Client: The target is a DUF2087 domain-containing protein from Arthrobacter: MTVSWQKVFSTLASEPLRDAYARAILGEDVSTRSREFSKLVESGLLLSDGSVNDGMFKDVLGSAAGARPRGVDRFFHEGRLDGLPAGQVDRLAVLEHLADRLFPLDQELDEPVVNLLVATVTGDIPTLRRALVDFGFLVRNPDGTRYRRAPAG

The starting design is a 66-residue minibinder: SEEKVKIVKDIIITYLEAFEEFKKAGLPVGQLNNLMIRLTNAKEKKELEEIKSLMKKLLERGKASN

Folding the sequences together gives this model.
Amino acid sequence: MTVSWQKVFSTLASEPLRDAYARAILGEDVSTRSREFSKLVESGLLLSDGSVNDGMFKDVLGSAAGARPRGVDRFFHEGRLDGLPAGQVDRLAVLEHLADRLFPLDQELDEPVVNLLVATVTGDIPTLRRALVDFGFLVRNPDGTRYRRAPAG
Amino acid sequence: SEEKVKIVKDIIITYLEAFEEFKKAGLPVGQLNNLMIRLTNAKEKKELEEIKSLMKKLLERGKASN
């Protein structure tokens, strides 16, 4: 299902719809006959059975690359990286995905900012930060205080 | 609980604001959406408070980049 981000944002900007969505996230019953339920399903925020659709947030960088899904998302559980894949092909795919998802192309970052961005996906910040540098997705300056995305990808 | 509902609604409001700031600043929105994935899977208040703290820090980063 293709996500209409304009529809999602207009829905979440509405207090009654935001309230109903929050309650659905927390497992509270939302009447399937309500206008709120219908709008939440129409937006894609809920599935037609009333369950929460977290899949809509997984594909923000997934411009339809026109390809079969390669499934980097299988390495994430509940929005967290479960650990780097053991296989090099999968590991590079996860790291490339994260580099694209988390870091701007044209901005130099200090380490606290890098840590903040990495914290969105893992509690083991040093491991993931080191991997991004080691596998060539981030470049660390010689004194180790600044980071940037590797050029030419 | 009503306390958890309020926290979730606050996170969503912060997300909408941060998304607009990131879009204006040309920042990737993936970290914001990853926090939304965590939010939709959160069960405990401790996790909700962590997501809220991270989303607020990201909003401040977006504002500082504009």

Where do they meet?

Consultant: Every structure and binding outcome here comes from prediction, with nothing measured. The binder's first helix lies against target Phe9, Leu12, Tyr21 and Leu26. Its second spans target Phe57 and Thr120, and its third reaches target Arg80 and Leu116. Substituted residues always belong to the binder, and the partners they touch to the target. Each round is compared with the parent, the best design so far.

Client: Round 1 changes valine 29 to tyrosine and glutamine 31 to arginine, early in helix 2. Val29 has no steady partner, while Gln31 rests on target Leu117 and Thr120.

Consultant: The pair gives a predicted gain and becomes the parent. Tyr29 only grazes target Leu61 and Arg31 holds no steady contact, so the contacts leave the gain unexplained.

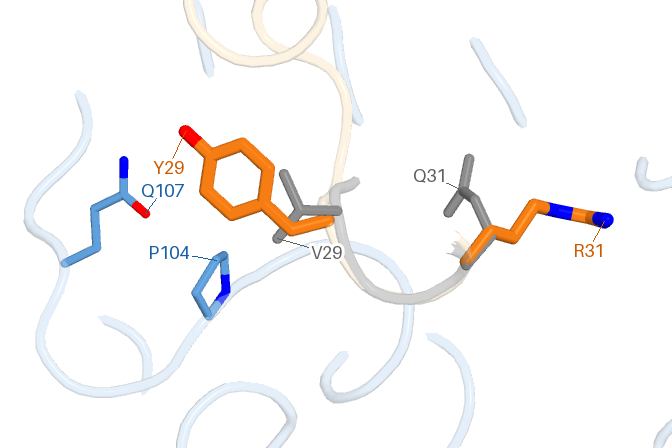
Glutamine 31 to arginine and valine 29 to tyrosine with target Pro104 and Gln107, showing old side chains gray, new ones orange and target residues blue. The close-ups each come from a single predicted structure, whose polar contacts are dashed; the discussion ignores those that don't recur across predictions.

Client: Round 2 takes serine 1 to arginine, lysine 4 to valine, isoleucine 12 to aspartate and asparagine 33 to isoleucine. Ser1 and Lys4 border target Leu26, Ile12 meets Leu12, Arg18 and Tyr21, and Asn33 meets Phe57 and Leu61.

Consultant: A large predicted loss follows, and the binder cannot be placed reliably. Burying aspartate's charge in a largely nonpolar patch is a plausible cause, though it is not isolated.

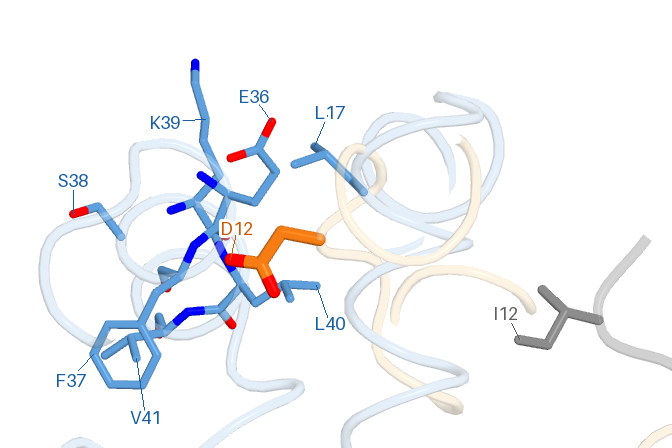
Isoleucine 12 to aspartate, overlaid on the parent's pose, with target Leu17, Phe37 and Leu40.

Client: Round 3 changes lysine 23 to glutamate, at a helix 1 position without a steady partner.

Consultant: The prediction stays level. The pose shifts, but Glu23 merely brushes target Arg70, probably too lightly for the reversed charge to matter.

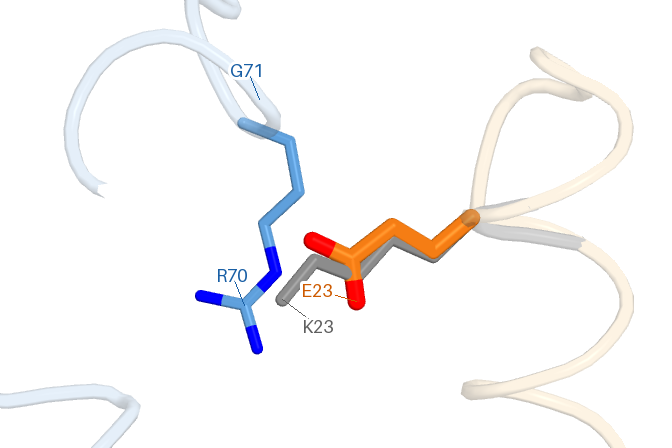
Lysine 23 to glutamate, with target Arg70 and Gly71.

Client: Round 4 pairs glutamate 2 to aspartate with tyrosine 29 to histidine. Glu2 forms a salt bridge with target Arg23, and Tyr29 grazes Leu61.

Consultant: There is no clear predicted change. Despite a shifted pose, Asp2 keeps the bridge and His29 just skims target Ala65, so both seem to fill their old roles.

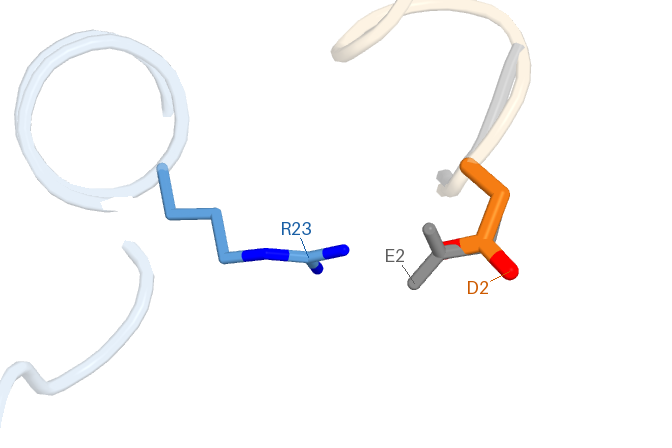
Glutamate 2 to aspartate, with target Arg23.

Client: What about round 5, lysine 4 to tyrosine and tyrosine 29 to lysine? Lys4 leans on target Leu26, and Tyr29 has its faint Leu61 contact.

Consultant: Predicted binding holds steady. The binder shifts, yet both new residues keep those partners, suggesting tolerant positions.

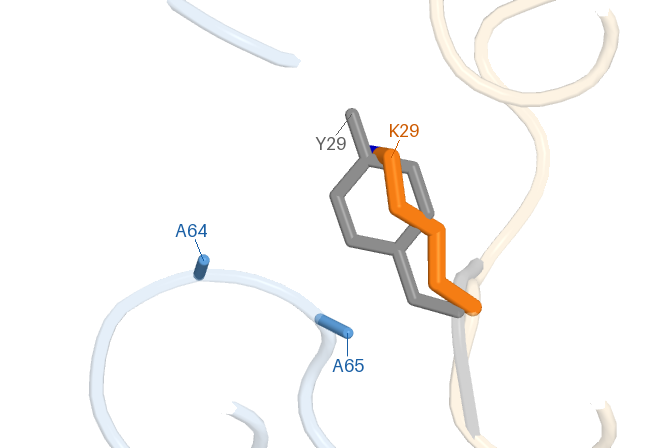
Tyrosine 29 to lysine, with target Ala64 and Ala65.

Client: Round 6 changes only lysine 4 to tryptophan, at that same contact with target Leu26.

Consultant: It is a predicted tie. Trp4 also rests on Leu26, and its larger ring apparently finds nothing more to cover.

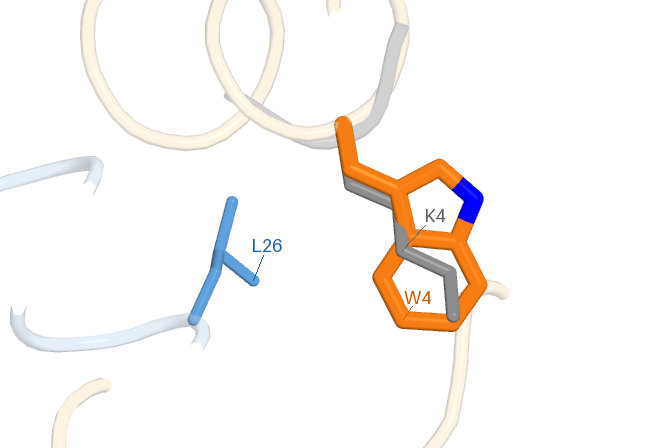
Lysine 4 to tryptophan, with target Leu26.

Client: Round 7 combines isoleucine 12 to leucine, phenylalanine 19 to tyrosine, asparagine 33 to isoleucine and asparagine 41 to phenylalanine. Ile12 sits in the target's Tyr21 patch, Phe19 covers Trp5 and Phe9, Asn33 meets Phe57 and Leu61, and Asn41 grazes Asp54.

Consultant: Together they bring a predicted loss. Binder Leu12 keeps the old partners, Tyr19 loses target Trp5, Ile33 adds Val60, and Phe41 lies against Asp54 and Glu78. Poorer aromatic packing at 19 may contribute, but the effects are entangled.

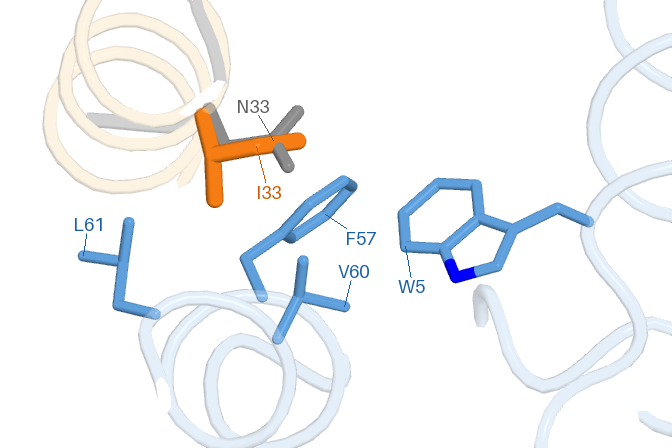
Asparagine 33 to isoleucine, with target Trp5, Phe57, Val60 and Leu61.

Client: Round 8 takes asparagine 33 to isoleucine alone, at its contact with target Phe57 and Leu61.

Consultant: That is a predicted loss too. Ile33 adds target Trp5, but the pose moves and binder Tyr15 leaves target Phe57. The branched side chain may fit this parent poorly, despite being more hydrophobic.

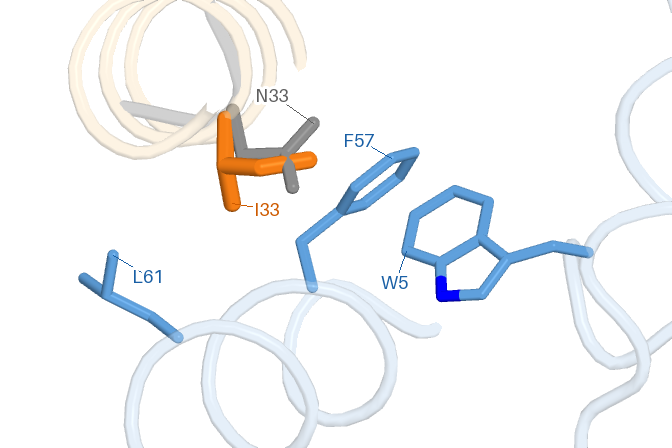
Asparagine 33 to isoleucine, with target Trp5, Phe57 and Leu61.

Client: Round 9 has glutamate 2 to tyrosine, valine 5 to tryptophan, isoleucine 13 to glutamine and asparagine 33 to valine. Glu2 bridges to target Arg23, Val5 touches Arg23 and Leu26, Ile13 touches Arg18, and Asn33 touches Phe57 and Leu61.

Consultant: The predicted loss is large. Tyr2 has no steady partner, Gln13 scarcely reaches Arg18, and Val33 keeps the old contacts. Trp5 presses against target Asp19, Ala22 and Arg23, while binder Lys9 loses its bridge to target Glu15. Added bulk may be displacing helix 1.

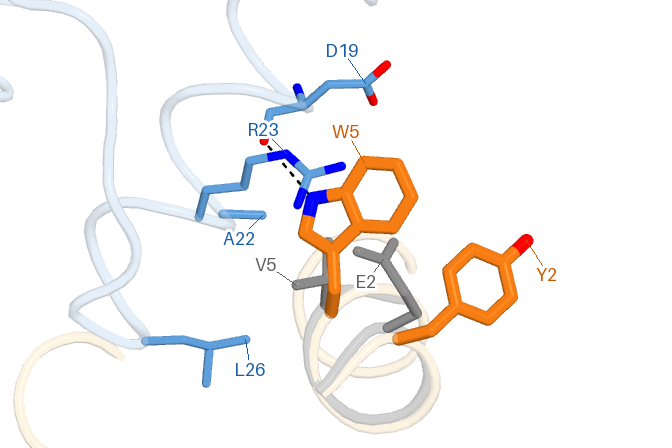
Valine 5 to tryptophan and glutamate 2 to tyrosine, with target Asp19, Ala22 and Arg23.

Client: Round 10 brings glutamate 2 to threonine, isoleucine 12 to leucine, leucine 16 to methionine and tyrosine 29 to leucine. Leu16 covers target Phe9, Leu12 and Ala13, while the others have their Arg23 bridge, Tyr21 patch and faint Leu61 contact.

Consultant: This set earns a predicted gain and is carried forward. In a shifted pose, Thr2 drops the bridge, binder Leu12 meets Arg18 and Tyr21, Met16 meets target Phe9 and Leu12, and Leu29 grazes Leu61. Reshaped nonpolar side chains may seat helix 1 better, but no single substitution can take credit.

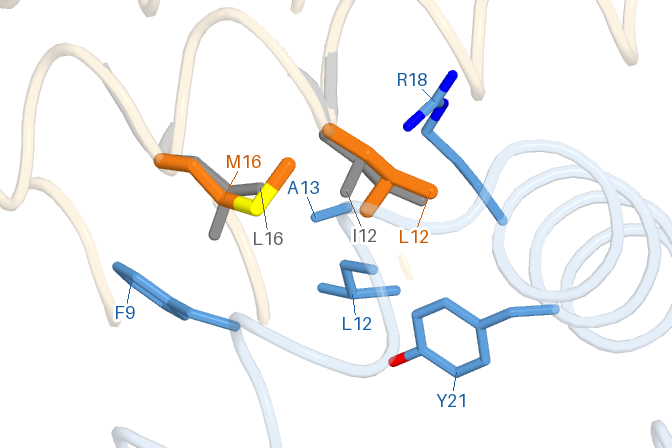
Isoleucine 12 to leucine and leucine 16 to methionine, with target Phe9, Leu12, Arg18 and Tyr21.

Client: Round 11 changes arginine 31 to proline. In this parent, Arg31 lies against target Phe137 and Ala152.

Consultant: A predicted gain makes this the new parent. The pose shifts, with Pro31 settling on target Leu102 and Leu117 and the preceding binder loop meeting Leu102, Phe103 and Pro104. Proline is well tolerated in a helix's first turn, and its compact ring probably suits this nonpolar patch.

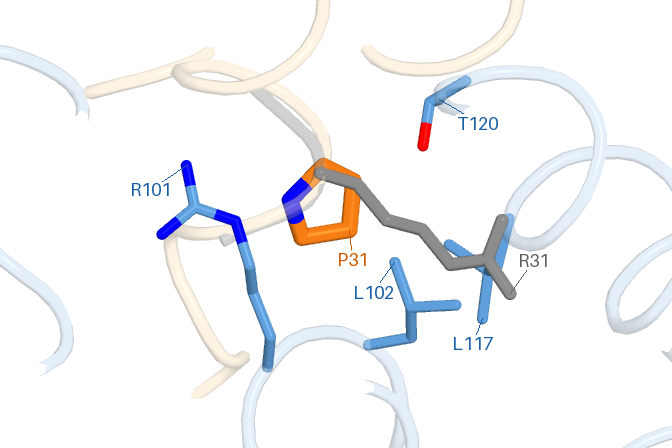
Arginine 31 to proline, with target Leu102 and Leu117.

Client: Round 12 takes arginine 61 to lysine in helix 3. Arg61 hydrogen-bonds to target Gln107 and touches Val113.

Consultant: Little changes in the prediction. Lys61 keeps Val113 without the hydrogen bond, which therefore looks dispensable.

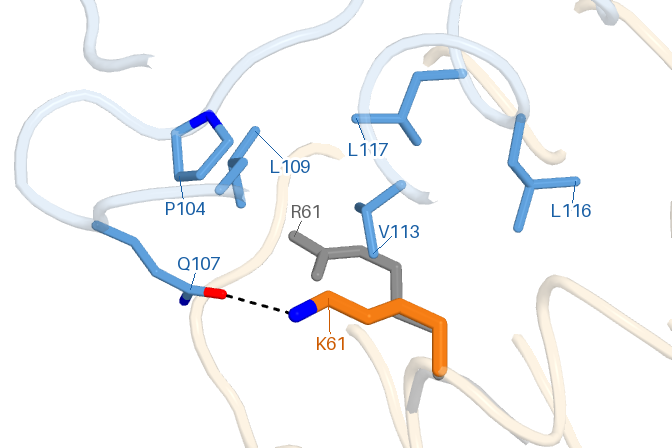
Arginine 61 to lysine, with target Gln107 and Val113.

Client: Round 13 combines methionine 16 to leucine, lysine 23 to glutamate, leucine 29 to threonine and asparagine 41 to phenylalanine. Met16 covers target Phe9 and Leu12, Asn41 hydrogen-bonds to Asp54, and the other two lack steady partners.

Consultant: Neither gain nor loss is predicted. Leu16 adds target Ala13, Glu23 stays free, Thr29 skims Val60 and Leu61, and Phe41 rests on Asp54 and Glu78 without the bond. Small effects may cancel.

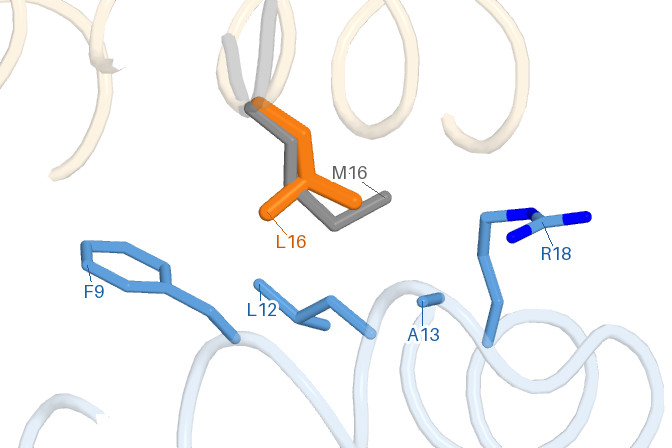
Methionine 16 to leucine, with target Phe9, Leu12 and Ala13.

Client: Round 14 changes serine 1 to asparagine, proline 31 to leucine, isoleucine 37 to lysine and arginine 38 to tryptophan. Ser1 brushes target Leu26 and Glu28, and Pro31 meets Leu102 and Leu117. Ile37 covers Phe57, Lys58 and Gly79, while Arg38 hydrogen-bonds to the backbone of Ala119 and Thr120.

Consultant: The result is a predicted loss. Asn1 brushes Glu28, and Leu31 keeps both leucines. Lys37 trades packing for a salt bridge with target Asp54, and Trp38 touches Arg80 and Thr120 without the backbone bonds. The new bridge may not repay what helix 2 gives up.

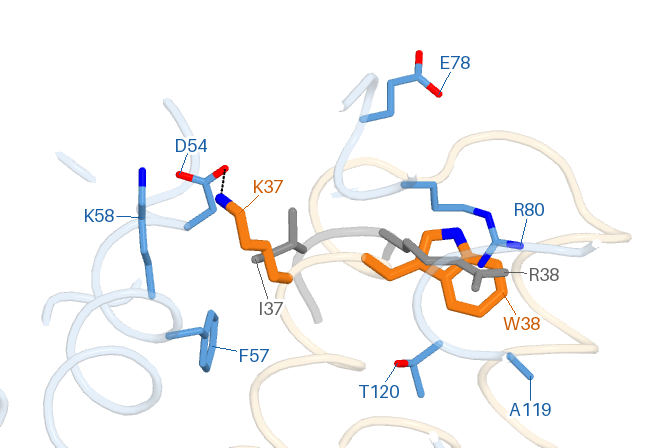
Arginine 38 to tryptophan and isoleucine 37 to lysine, with target Asp54, Phe57, Arg80 and Thr120.

Client: How about round 15, valine 8 to leucine and lysine 43 to phenylalanine? Val8 touches target Ala22 and Leu26, and Lys43 sits unpartnered in a loop.

Consultant: The variant is predicted to match the parent. Leu8 adds target Ile25 and Phe43 reaches Leu26, but binder Leu39 loses Ile25, so packing seems merely redistributed.

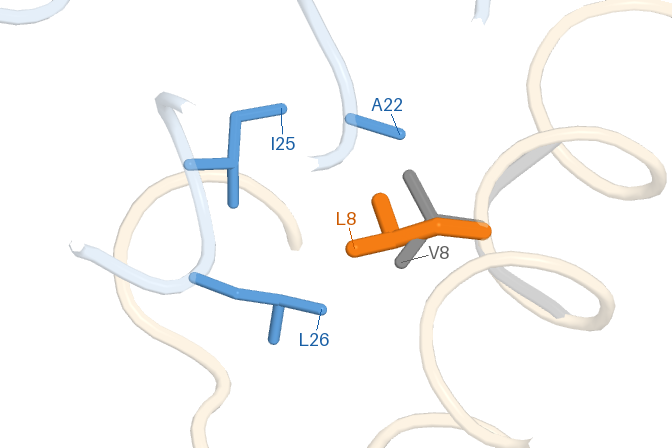
Valine 8 to leucine, with target Ala22, Ile25 and Leu26.

Client: Round 16 turns leucine 12, proline 28 and asparagine 34 to tryptophan, and arginine 61 to phenylalanine. Binder Leu12 meets target Arg18 and Tyr21, and Pro28 meets Leu102 through Pro104. Asn34 hydrogen-bonds to Arg101 and Thr120, and Arg61 to Gln107.

Consultant: They produce a large predicted loss. The tryptophans touch many residues in a shifted pose, Phe61 meets target Gln107 and Leu109, and the hydrogen bonds from 34 and 61 vanish. So much bulk probably forces a poorer fit.

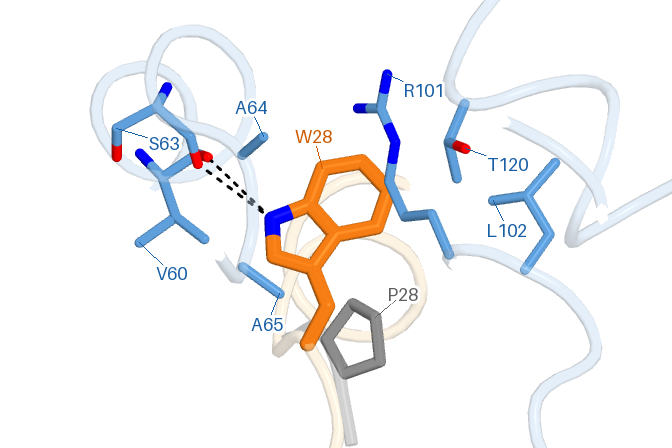
Proline 28 to tryptophan, with target Val60, Ser63, Arg101 and Leu102.

Client: Round 17 changes leucine 48 to lysine in helix 3, where Leu48 just reaches target Leu26.

Consultant: Predicted binding is essentially unchanged. Lys48 lies against Leu26, its long carbon chain presumably standing in for leucine.

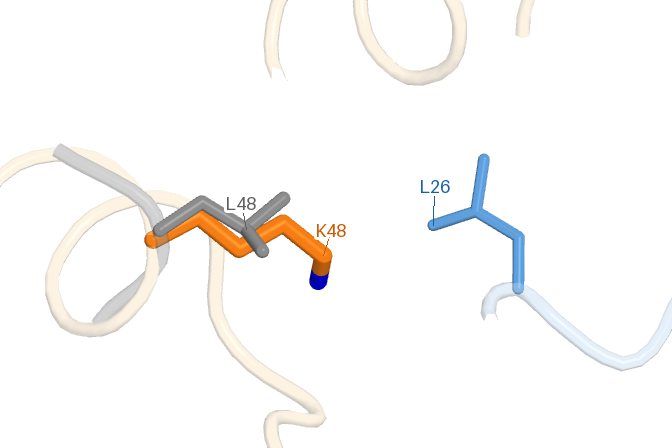
Leucine 48 to lysine, with target Leu26.

Client: Round 18 has isoleucine 13 to phenylalanine, asparagine 33 to isoleucine, asparagine 41 to histidine and arginine 61 to tryptophan. Their target partners include Arg18, Phe57, Asp54 and Gln107, respectively.

Consultant: The prediction comes out even. Phe13 loses contact, His41 keeps the Asp54 bond, Ile33 adds target Trp5, Val60 and Leu61, and Trp61 covers Pro104, Leu109, Val113 and Leu117. Either this parent tolerates Ile33 better or the other substitutions offset it.

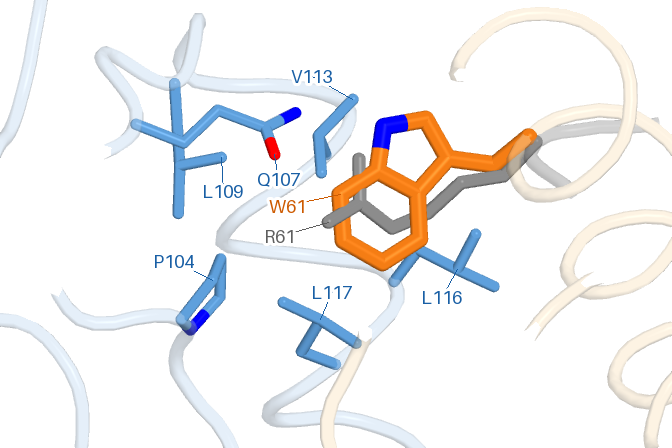
Arginine 61 to tryptophan, with target Pro104, Leu109, Val113 and Leu117.

Client: Round 19 takes asparagine 33 to isoleucine, asparagine 41 to phenylalanine, lysine 57 to glutamate and arginine 61 to tyrosine. Lys57 rests on target Leu116, and the others start with those same partners.

Consultant: No net change is predicted. Ile33 spreads as before, Phe41 loses the Asp54 bond, Glu57 keeps Leu116, and Tyr61 bonds to Gln107 while touching Val113 and Leu117. The helix 3 contacts at 57 and 61 apparently need no positive charge.

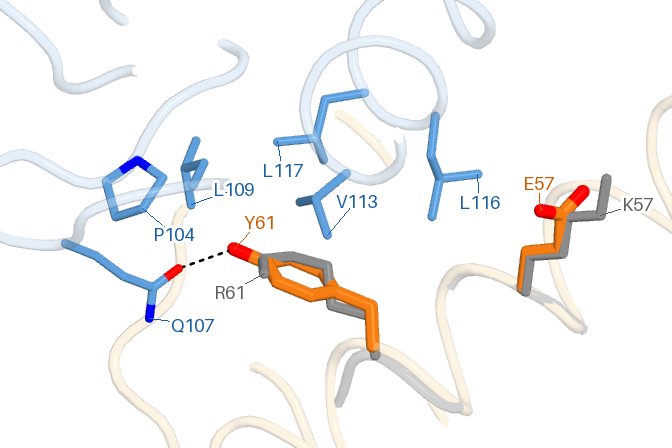
Arginine 61 to tyrosine and lysine 57 to glutamate, with target Gln107, Val113 and Leu116.

Client: Which design is best overall?

Consultant: The one from round 11, a large predicted gain over the start, with a confidently modelled interface. It carries Thr2, Leu12, Met16, Leu29 and Pro31: STEKVKIVKDILITYMEAFEEFKKAGLPLGPLNNLMIRLTNAKEKKELEEIKSLMKKLLERGKASN

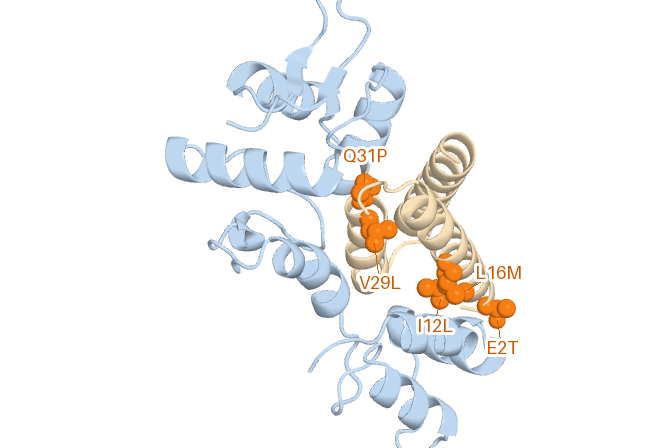
The final complex, with the target pale blue, the binder pale orange and side chains that differ from the start as orange spheres.

Client: So what does this target want from a binder?

Consultant: The predictions favor a nonpolar face on helix 1: modest aliphatic side chains at 5, 8 and 12, methionine or leucine at 16, and aromatics at 15 and 19 over target Phe9. Binder Lys9 complements target Glu15 and Asp19.

The best-supported single choice is proline at 31, which joins binder Pro28 against the patch around target Leu102. Further along helix 2, the favored design keeps asparagine at 33, nonpolar packing at 37, and hydrogen bonds from Asn34 and Arg38 around target Thr120, though evidence for the latter three positions comes from combined substitutions. Binder positions 4, 23, 48 and 61 look permissive.

The predictions argue against charge at 12 or 37, isoleucine alone at 33, and crowding tryptophans into 5, 12, 28, 34 or 38, with only the Ile33 penalty isolated. They favor side chains that fit the site over those that simply touch more of it.